Scientist: The target is a bacterial rubrerythrin diiron-binding domain-containing protein: MINVAKAPIDKLLGYAMRAEMDSDRIYTEMSNRVKNPLLIQKFRILAFEEQKHKTVLEHLFQSIYPGDTPEVPEKVDPKLLPAVIIRPTSDLVDILRQAMEAEKSAQTLYSGLAKRVEQGKKKILEYLSKVERSHYLMLRSEYAMAQQFEDYGEKDIDKVVT

Our starting design is a 91-residue minibinder: MSEREREREREREREKSDLMFELLLLMMERGFDARAMRLLYEFAKEMSNEDLRELARKVSEKFKEPAKTSEEHARAYEEFERLAREVLGER

The predicted pose of the binder on its target:
């Protein structure tokens, strides 16, 4: 079990970078897989935001460990952050559920990291935590829609054929 | 190097780090994309604390509404680069 209050910050930043890279890849892949134009746009926005988060984490690492290169693990630690696993057969509901869990865990991680740093670093980590909460809420809304409508990811909502 | 000078240098470094992250936060709030945020990091390597304060003022004044579209992001990037070069060229 990883304790965010005590674990080495360089390790936590490495896991956070892996999680942001994985989320960027997954949201990008989903934007190419679904056909619903509004959902495509939302996945692109999420991927765009995750790229910004990775950039912040890189700056944080370099500020705390000048001259060092972060060790970014190949996989998240499931005791800290859930892996999001997408297969060709994965349905939209399952992907959205996994993404919601990942965003909520990231929110908690950034809030915990913020307690361990000062001033500007604290403020930006608190902001990242708020952004991850906002992503969770957006995904929860899409999850509810995907549960109600079997072909939600495939439907062009601007065209209704009865 | 004297103890007093080392202490002043550490203070300047802490202040620079704080200014950097406050500007980065401002850029996030104003809708800058990841590549603009990476550009800040590259320019900051050559900036004094006063340069960073000046850049923050210019960004705050120039970008009052968040960029939302790809076109707005591209314009924000270009304008940010211009402002950063202007700050460095004033030396």
């Amino acid at each position: 079990m990883i304790n965010v209050a005590k674990a080495p910050i360089d390790k936590l930043l490495g896991y956070a970078m892996r999680a942001e890279m994985d989320s960027d890849r997954i949201y990008t892949e989903m934007s190419n897989r679904v056909k619903n134009p509004l959902l495509i746009q939302k996945f692109r926005i999420l991927a765009f935001e995750e790229q910004k988060h990775k950039t912040v984490l890189e700056h944080l690492f370099q500020s705390i460990y000048p001259g060092d290169t972060p060790e970014v693990p190949e996989k998240v630690d499931p005791k800290l952050l859930p892996a999001v696993i997408i297969r060709p057969t994965s349905d939209l509901v399952d992907i959205l559920r996994q993404a919601m869990e990942a965003e909520k865990s990231a929110q908690t991680l950034y809030s915990g990291l913020a307690k361990r740093v000062e001033q500007g670093k604290k403020k930006i980590l608190e902001y990242l935590s708020k952004v991850e909460r906002s992503h969770y809420l957006m995904l929860r809304s899409e999850y509810a829609m995907a549960q109600q409508f079997e072909d939600y990811g495939e439907k062009d909502i601007d065209k209704v054929v009865t | 190097m004297s103890e007093r000078e080392r202490e002043r240098e550490r203070e300047r470094e802490r202040e620079k780090s704080d200014l950097m992250f406050e500007l980065l936060l401002l850029m996030m709030e104003r809708g800058f994309d990841a590549r603009a945020m990476r550009l800040l990091y590259e320019f900051a390597k050559e900036m004094s604390n006063e340069d960073l304060r000046e850049l923050a003022r210019k960004v705050s004044e120039k970008f009052k509404e968040p960029a939302k579209t790809s076109e707005e992001h591209a314009r924000a990037y270009e304008e940010f680069e211009r402002l950063a070069r202007e700050v460095l060229g004033e030396r």

How does it sit?

Colleague: Every structure and binding effect here is computed, not measured in a laboratory. The binder lies across a mostly helical surface, spanning target residues F48 to S63 and Q119 to V131. Its first helix sets F21, L25 and M28 around the target's I124, with S17 and D18 making hydrogen bonds at one end. Its second helix runs along the target's Q51 to Q62, while binder D33, in a loop, and H73, in the fourth helix, meet the target's F48.

Scientist: How would you characterise the impact of M28W with D33F on the bound state?

Colleague: It is predicted to be greatly destabilised. M28 nestles among the target's V56, I124, Y127 and L128, and D33 rests on its F48. With both enlarged, no reliable binding position emerges. Tryptophan may be too bulky there, but either swap could be responsible.

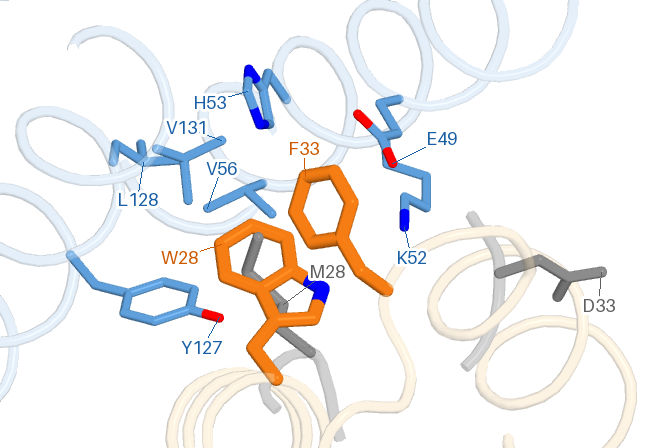
M28W and D33F near target V56, Y127 and L128, with old side chains gray, new ones orange and target residues blue. Each close-up shows one of several predicted models, with close polar atoms joined by dashes; the discussion ignores those that don't recur across predictions.

Scientist: Gain, loss or no change from Y41R with H73F?

Colleague: A large predicted loss. Y41 lies against the target's H59 and hydrogen-bonds to its Q62, while H73 touches its F48. The new design has no dependable placement. Trading the ring at 41 for a flexible, charged chain may contribute.

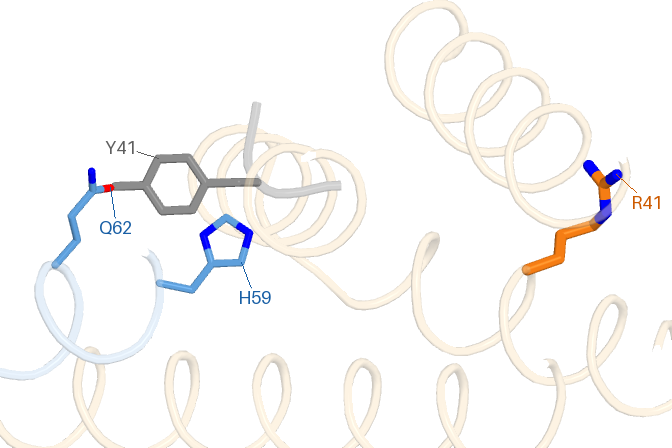
Y41R laid onto the earlier pose, beside target H59 and Q62.

Scientist: Will D18S with L25Y let the binder engage the target more strongly?

Colleague: No, far less strongly, by prediction. The shorter S18 loses aspartate's hydrogen bond to the target's G120 backbone. Y25 keeps target K123 and Y127 but misses I124, and binder E29 leaves Y127. Both polar anchoring and hydrophobic fit seem to suffer.

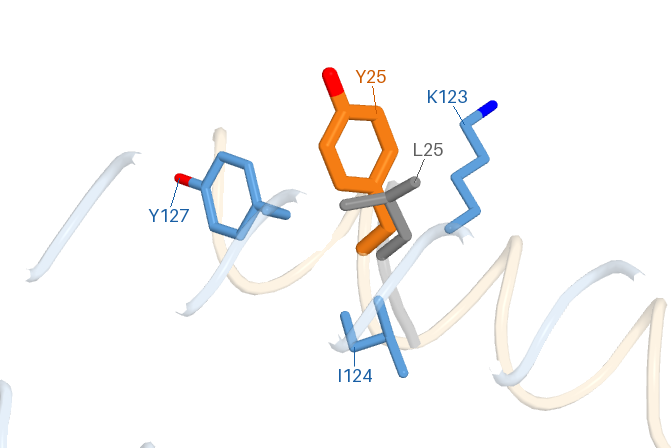
L25Y beside target K123, I124 and Y127.

Scientist: What do F32Y and A34G do to the bound state?

Colleague: They destabilise it severely in the model. In the loop, Y32 gains a backbone hydrogen bond to the target's K52, but G34 lacks the methyl group that rests on target Q51 and K52. Binder L24 and Y41 also lose contacts. Glycine may loosen the second helix.

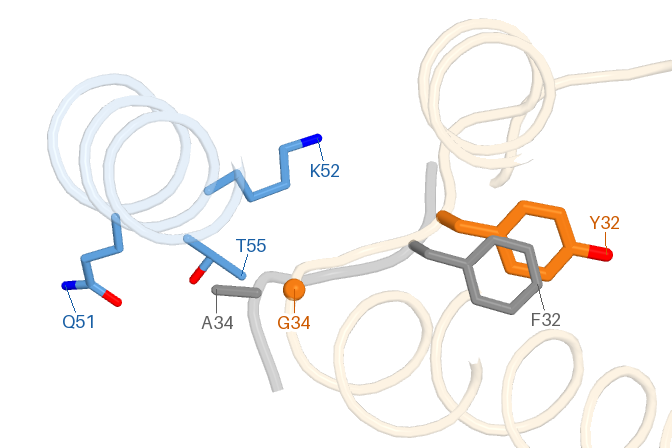
A34G and F32Y near target Q51, K52 and T55.

Scientist: Is D18N with F32D a gain, a loss or no change?

Colleague: A heavy computed loss, with no convincing complex. Asparagine removes the charge from a side chain that meets the target's G120 backbone. F32 only grazes target F48 and K52, so a charge there might instead disturb the binder's own packing.

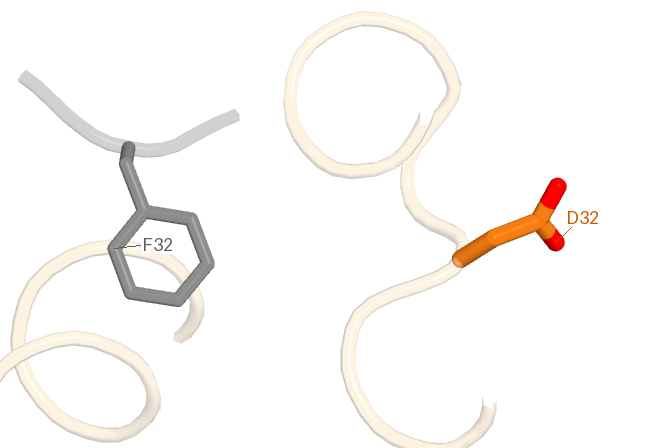
F32D laid onto the earlier pose, with no target residue close enough to draw.

Scientist: Will S17L with A34P strengthen engagement?

Colleague: No, it is expected to be much weaker. Leucine cannot make serine's hydrogen bonds to target S63 and K121. The binder settles differently, with P34 on the target's L38 instead of Q51 and K52. Lost anchoring or proline's rigid backbone could explain the move.

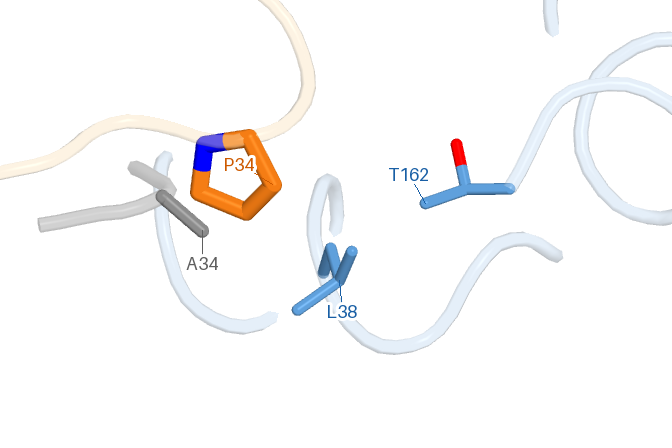
A34P near target L38 and T162, with the old binder laid onto the new pose.

Scientist: How do F21Q and E29I affect the bound state?

Colleague: It is predicted to be destabilised. Q21 hydrogen-bonds to target S63 and the K121 backbone, but abandons the ring's packing on H59 and L60. Binder S17 and D18 lose their hydrogen bonds, while I29 still meets the target's Y127. The new polar links apparently fail to compensate.

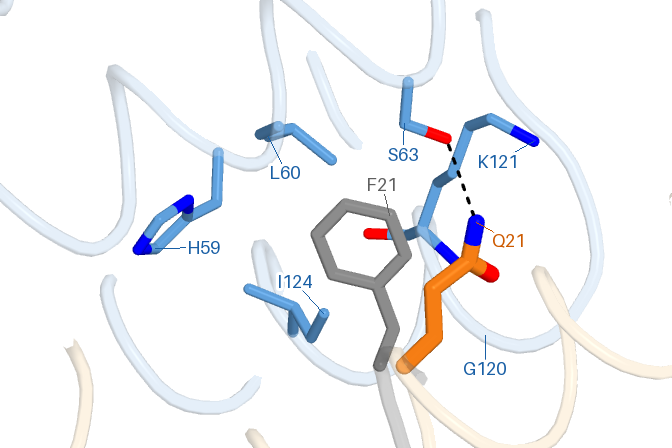
F21Q among target H59, L60, S63, K121 and I124.

Scientist: Gain, loss or no change from Y41W with A84L?

Colleague: A predicted gain, and this becomes the working design. W41 stays on the target's H59 but gives up tyrosine's contact and hydrogen bond with Q62. L84, in the fourth helix, stays off the target, like the alanine before it. A broader ring or firmer internal packing could help, but the contacts don't settle it.

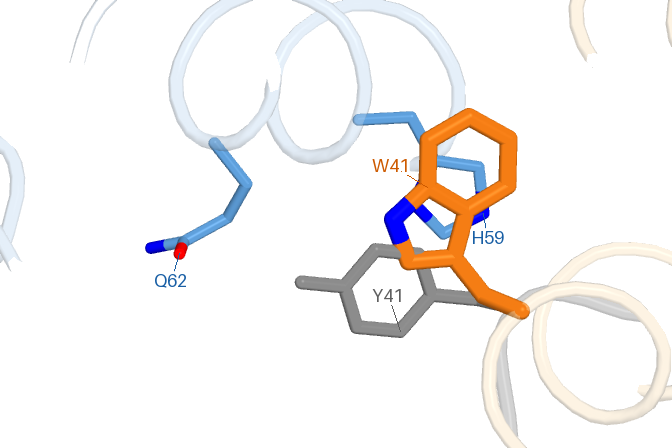
Y41W beside target H59 and Q62.

Scientist: Will E22H with L25W make that design engage more strongly?

Colleague: No, less strongly in the model. In the working design, E22 forms a salt bridge with the target's K123, which H22 loses. W25 holds only Y127 of the target, leaving K123 and I124, and binder M28 and E29 lose contacts too. The larger ring may fit poorly.

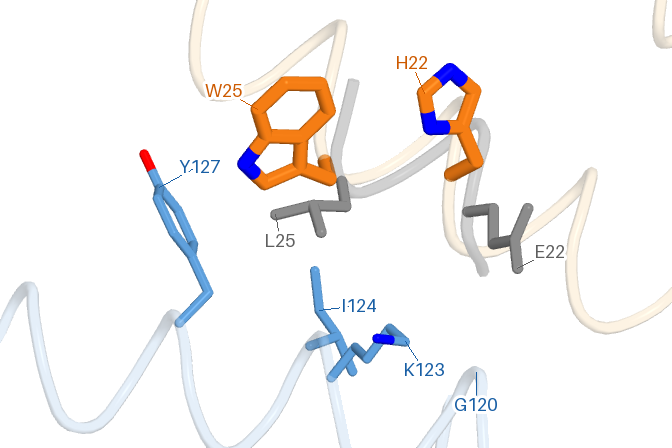
L25W and E22H near target K123, I124 and Y127.

Scientist: What is the impact of E29D with W41Y on the bound state?

Colleague: Strong predicted destabilisation, leaving no trustworthy arrangement. E29 lies on the target's Y127, and W41 on its H59. Since the starting design docks with tyrosine at 41, I suspect aspartate, which is shorter and less helix-friendly, though it isn't tested alone.

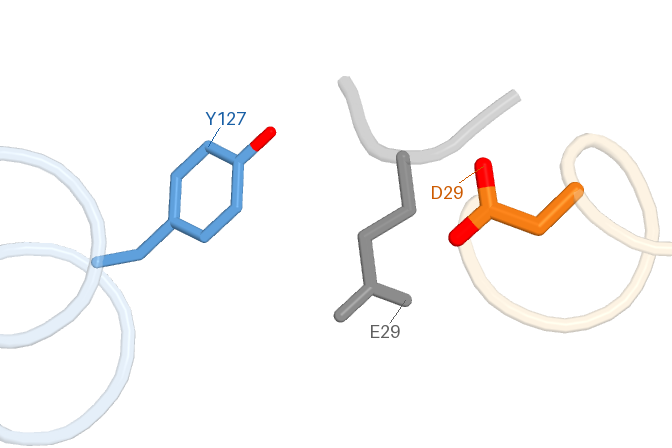
E29D laid onto the earlier pose, beside target Y127.

Scientist: Do M28Y and H73R bring a gain, a loss or no change?

Colleague: A computed gain, so both join the working design. Y28 trades methionine's contacts with target V56 and I124 for K52, H53 and V131, keeps Y127, and hydrogen-bonds to H53. Binder L24 picks up V56, M37 leaves the target's T55, and R73 stays on its F48. A ring tipped with a hydroxyl plausibly suits this partly polar patch, though arginine may share the credit.

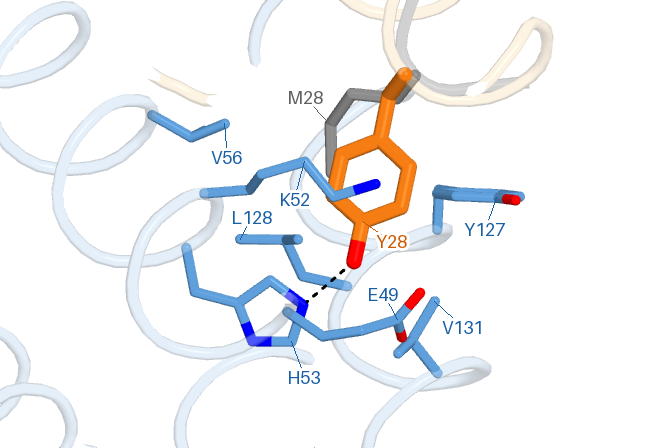
M28Y among target K52, H53, V56, Y127 and V131.

Scientist: Will D18Y with L24Q give stronger engagement?

Colleague: No, far weaker by prediction, and no credible docking remains. L24 sits against target V56, H59 and I124, a largely hydrophobic setting that probably disfavors glutamine. Tyrosine also replaces the small carboxylate that hydrogen-bonds to the target's G120 backbone.

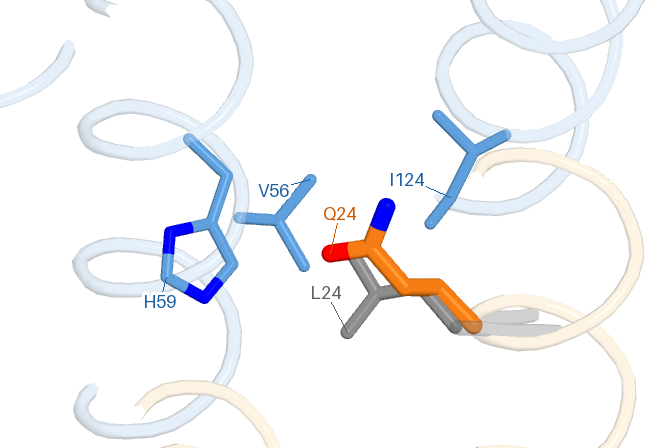
L24Q laid onto the earlier pose, near target V56, H59 and I124.

Scientist: How does the bound state respond to F21Y with F32L?

Colleague: It is greatly destabilised in the model. Y21 keeps phenylalanine's partners and adds the target's I124, while L32, like F32, only brushes target K52. Binder S17, L24 and L25 lose contacts, though M37 gains one. Burying a hydroxyl may be costly, but the contacts hardly explain so large a drop.

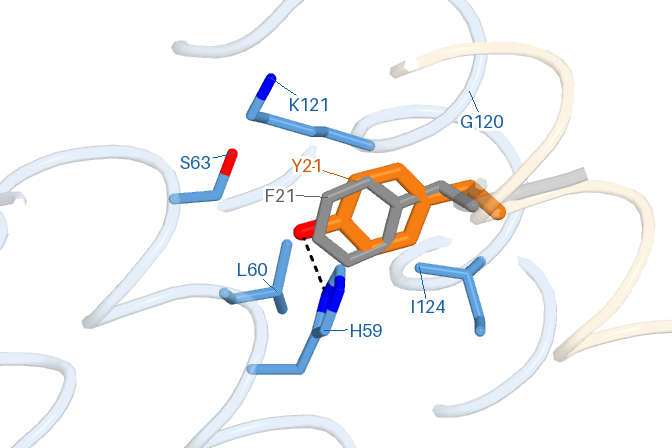
F21Y among target H59, L60, S63, K121 and I124.

Scientist: Gain, loss or no change from L24I with E29A?

Colleague: A predicted loss. I24 keeps the target's H59 but loses V56 and I124, and A29 scarcely reaches its Y127. Binder W41 gains a hydrogen bond to target Q62, seemingly too little to offset the thinner packing.

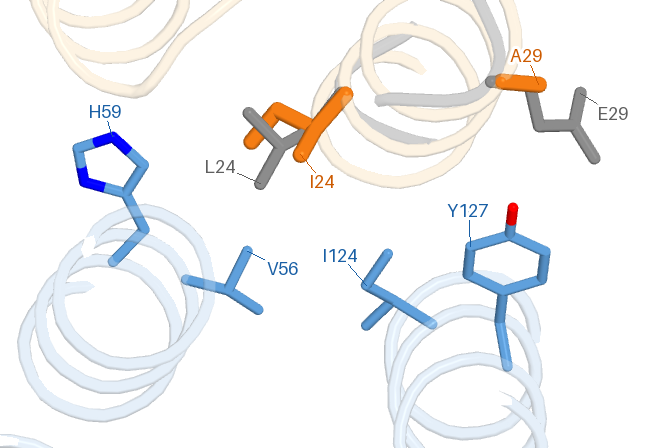
L24I and E29A near target V56, H59, I124 and Y127.

Scientist: Will F21S with L24I tighten the binder's hold?

Colleague: No, the expected hold is much weaker. S21 hydrogen-bonds to the target's H59 and touches G120 and I124, but loses L60, S63 and K121. I24 again misses target V56. Serine probably leaves much of the ring's space empty.

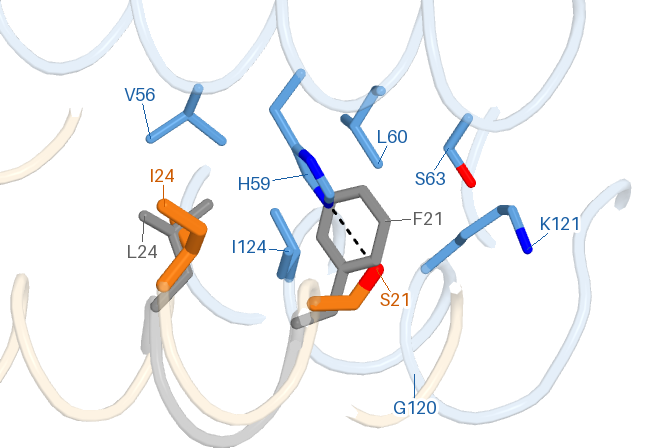
F21S and L24I near target V56, H59, L60 and I124.

Scientist: How would you characterise the bound state after R14L with W41L?

Colleague: Sharply destabilised, by prediction. In the first helix, R14 only skims the target's Q119, and L14 makes no lasting contact. L41 still touches target H59. Some contacts appear elsewhere, but binder L24 loses target V56 and I124, and L25 loses K123. Without a ring at 41, the binder may sit differently.

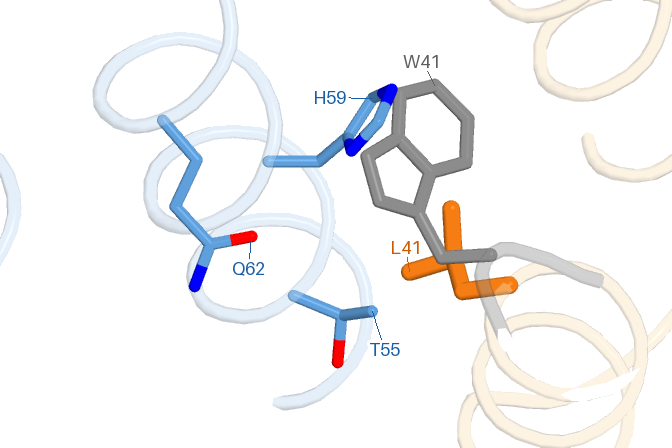
W41L near target T55, H59 and Q62.

Scientist: Is E22Q with L25Y a gain, a loss or no change?

Colleague: A computed loss. Neutral Q22 forfeits the salt bridge to the target's K123. Y25 keeps leucine's partners this time, but binder E29 comes off the target's Y127, as it does in each design with a ring at 25. Crowding and lost charge pairing may both matter.

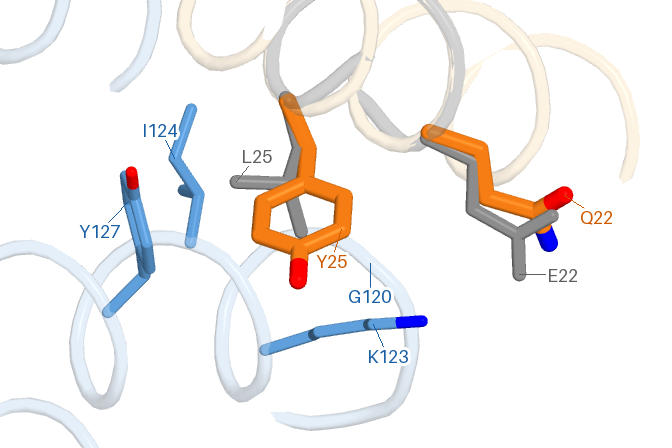
L25Y and E22Q near target K123, I124 and Y127.

Scientist: Which design comes out best overall?

Colleague: The one carrying Y41W, A84L, M28Y and H73R, which has a confidently modelled interface and is predicted to bind better than the start: MSEREREREREREREKSDLMFELLLLMYERGFDARAMRLLWEFAKEMSNEDLRELARKVSEKFKEPAKTSEERARAYEEFERLLREVLGER

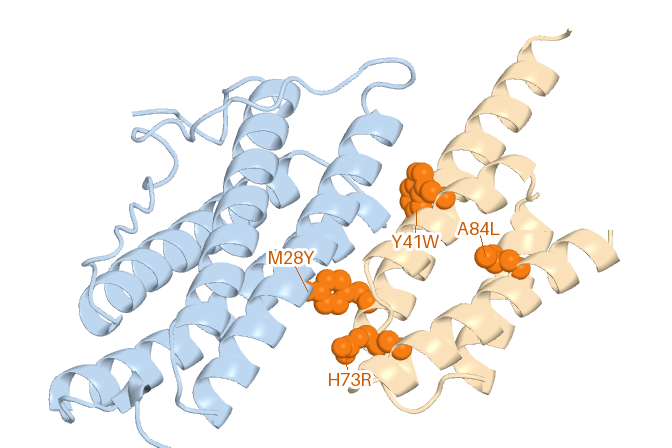
The whole final complex, with the target pale blue, the binder pale orange and the changed side chains as orange spheres.

Scientist: So what does this target want from a binder?

Colleague: Every swap comes paired, so individual preferences are inferences. The predictions favor a hydrophobic face on the first helix: phenylalanine at 21 against target H59 and L60, with leucines at 24 and 25 around target I124. They favor tyrosine at 28, reaching the target's H53, and tryptophan at 41 on its H59, alongside their companion swaps, arginine at 73 on target F48 and leucine at 84 away from the interface.

Around that core, they favor keeping binder S17 and D18 for hydrogen bonds, E22 for the charge on target K123, E29 long enough to reach target Y127, and F32 and A34 at the turn into the second helix. They argue against polar replacements at 21 or 24, isoleucine at 24, rings at 25, glycine or proline at 34, and giving up the aromatic side chain at 41.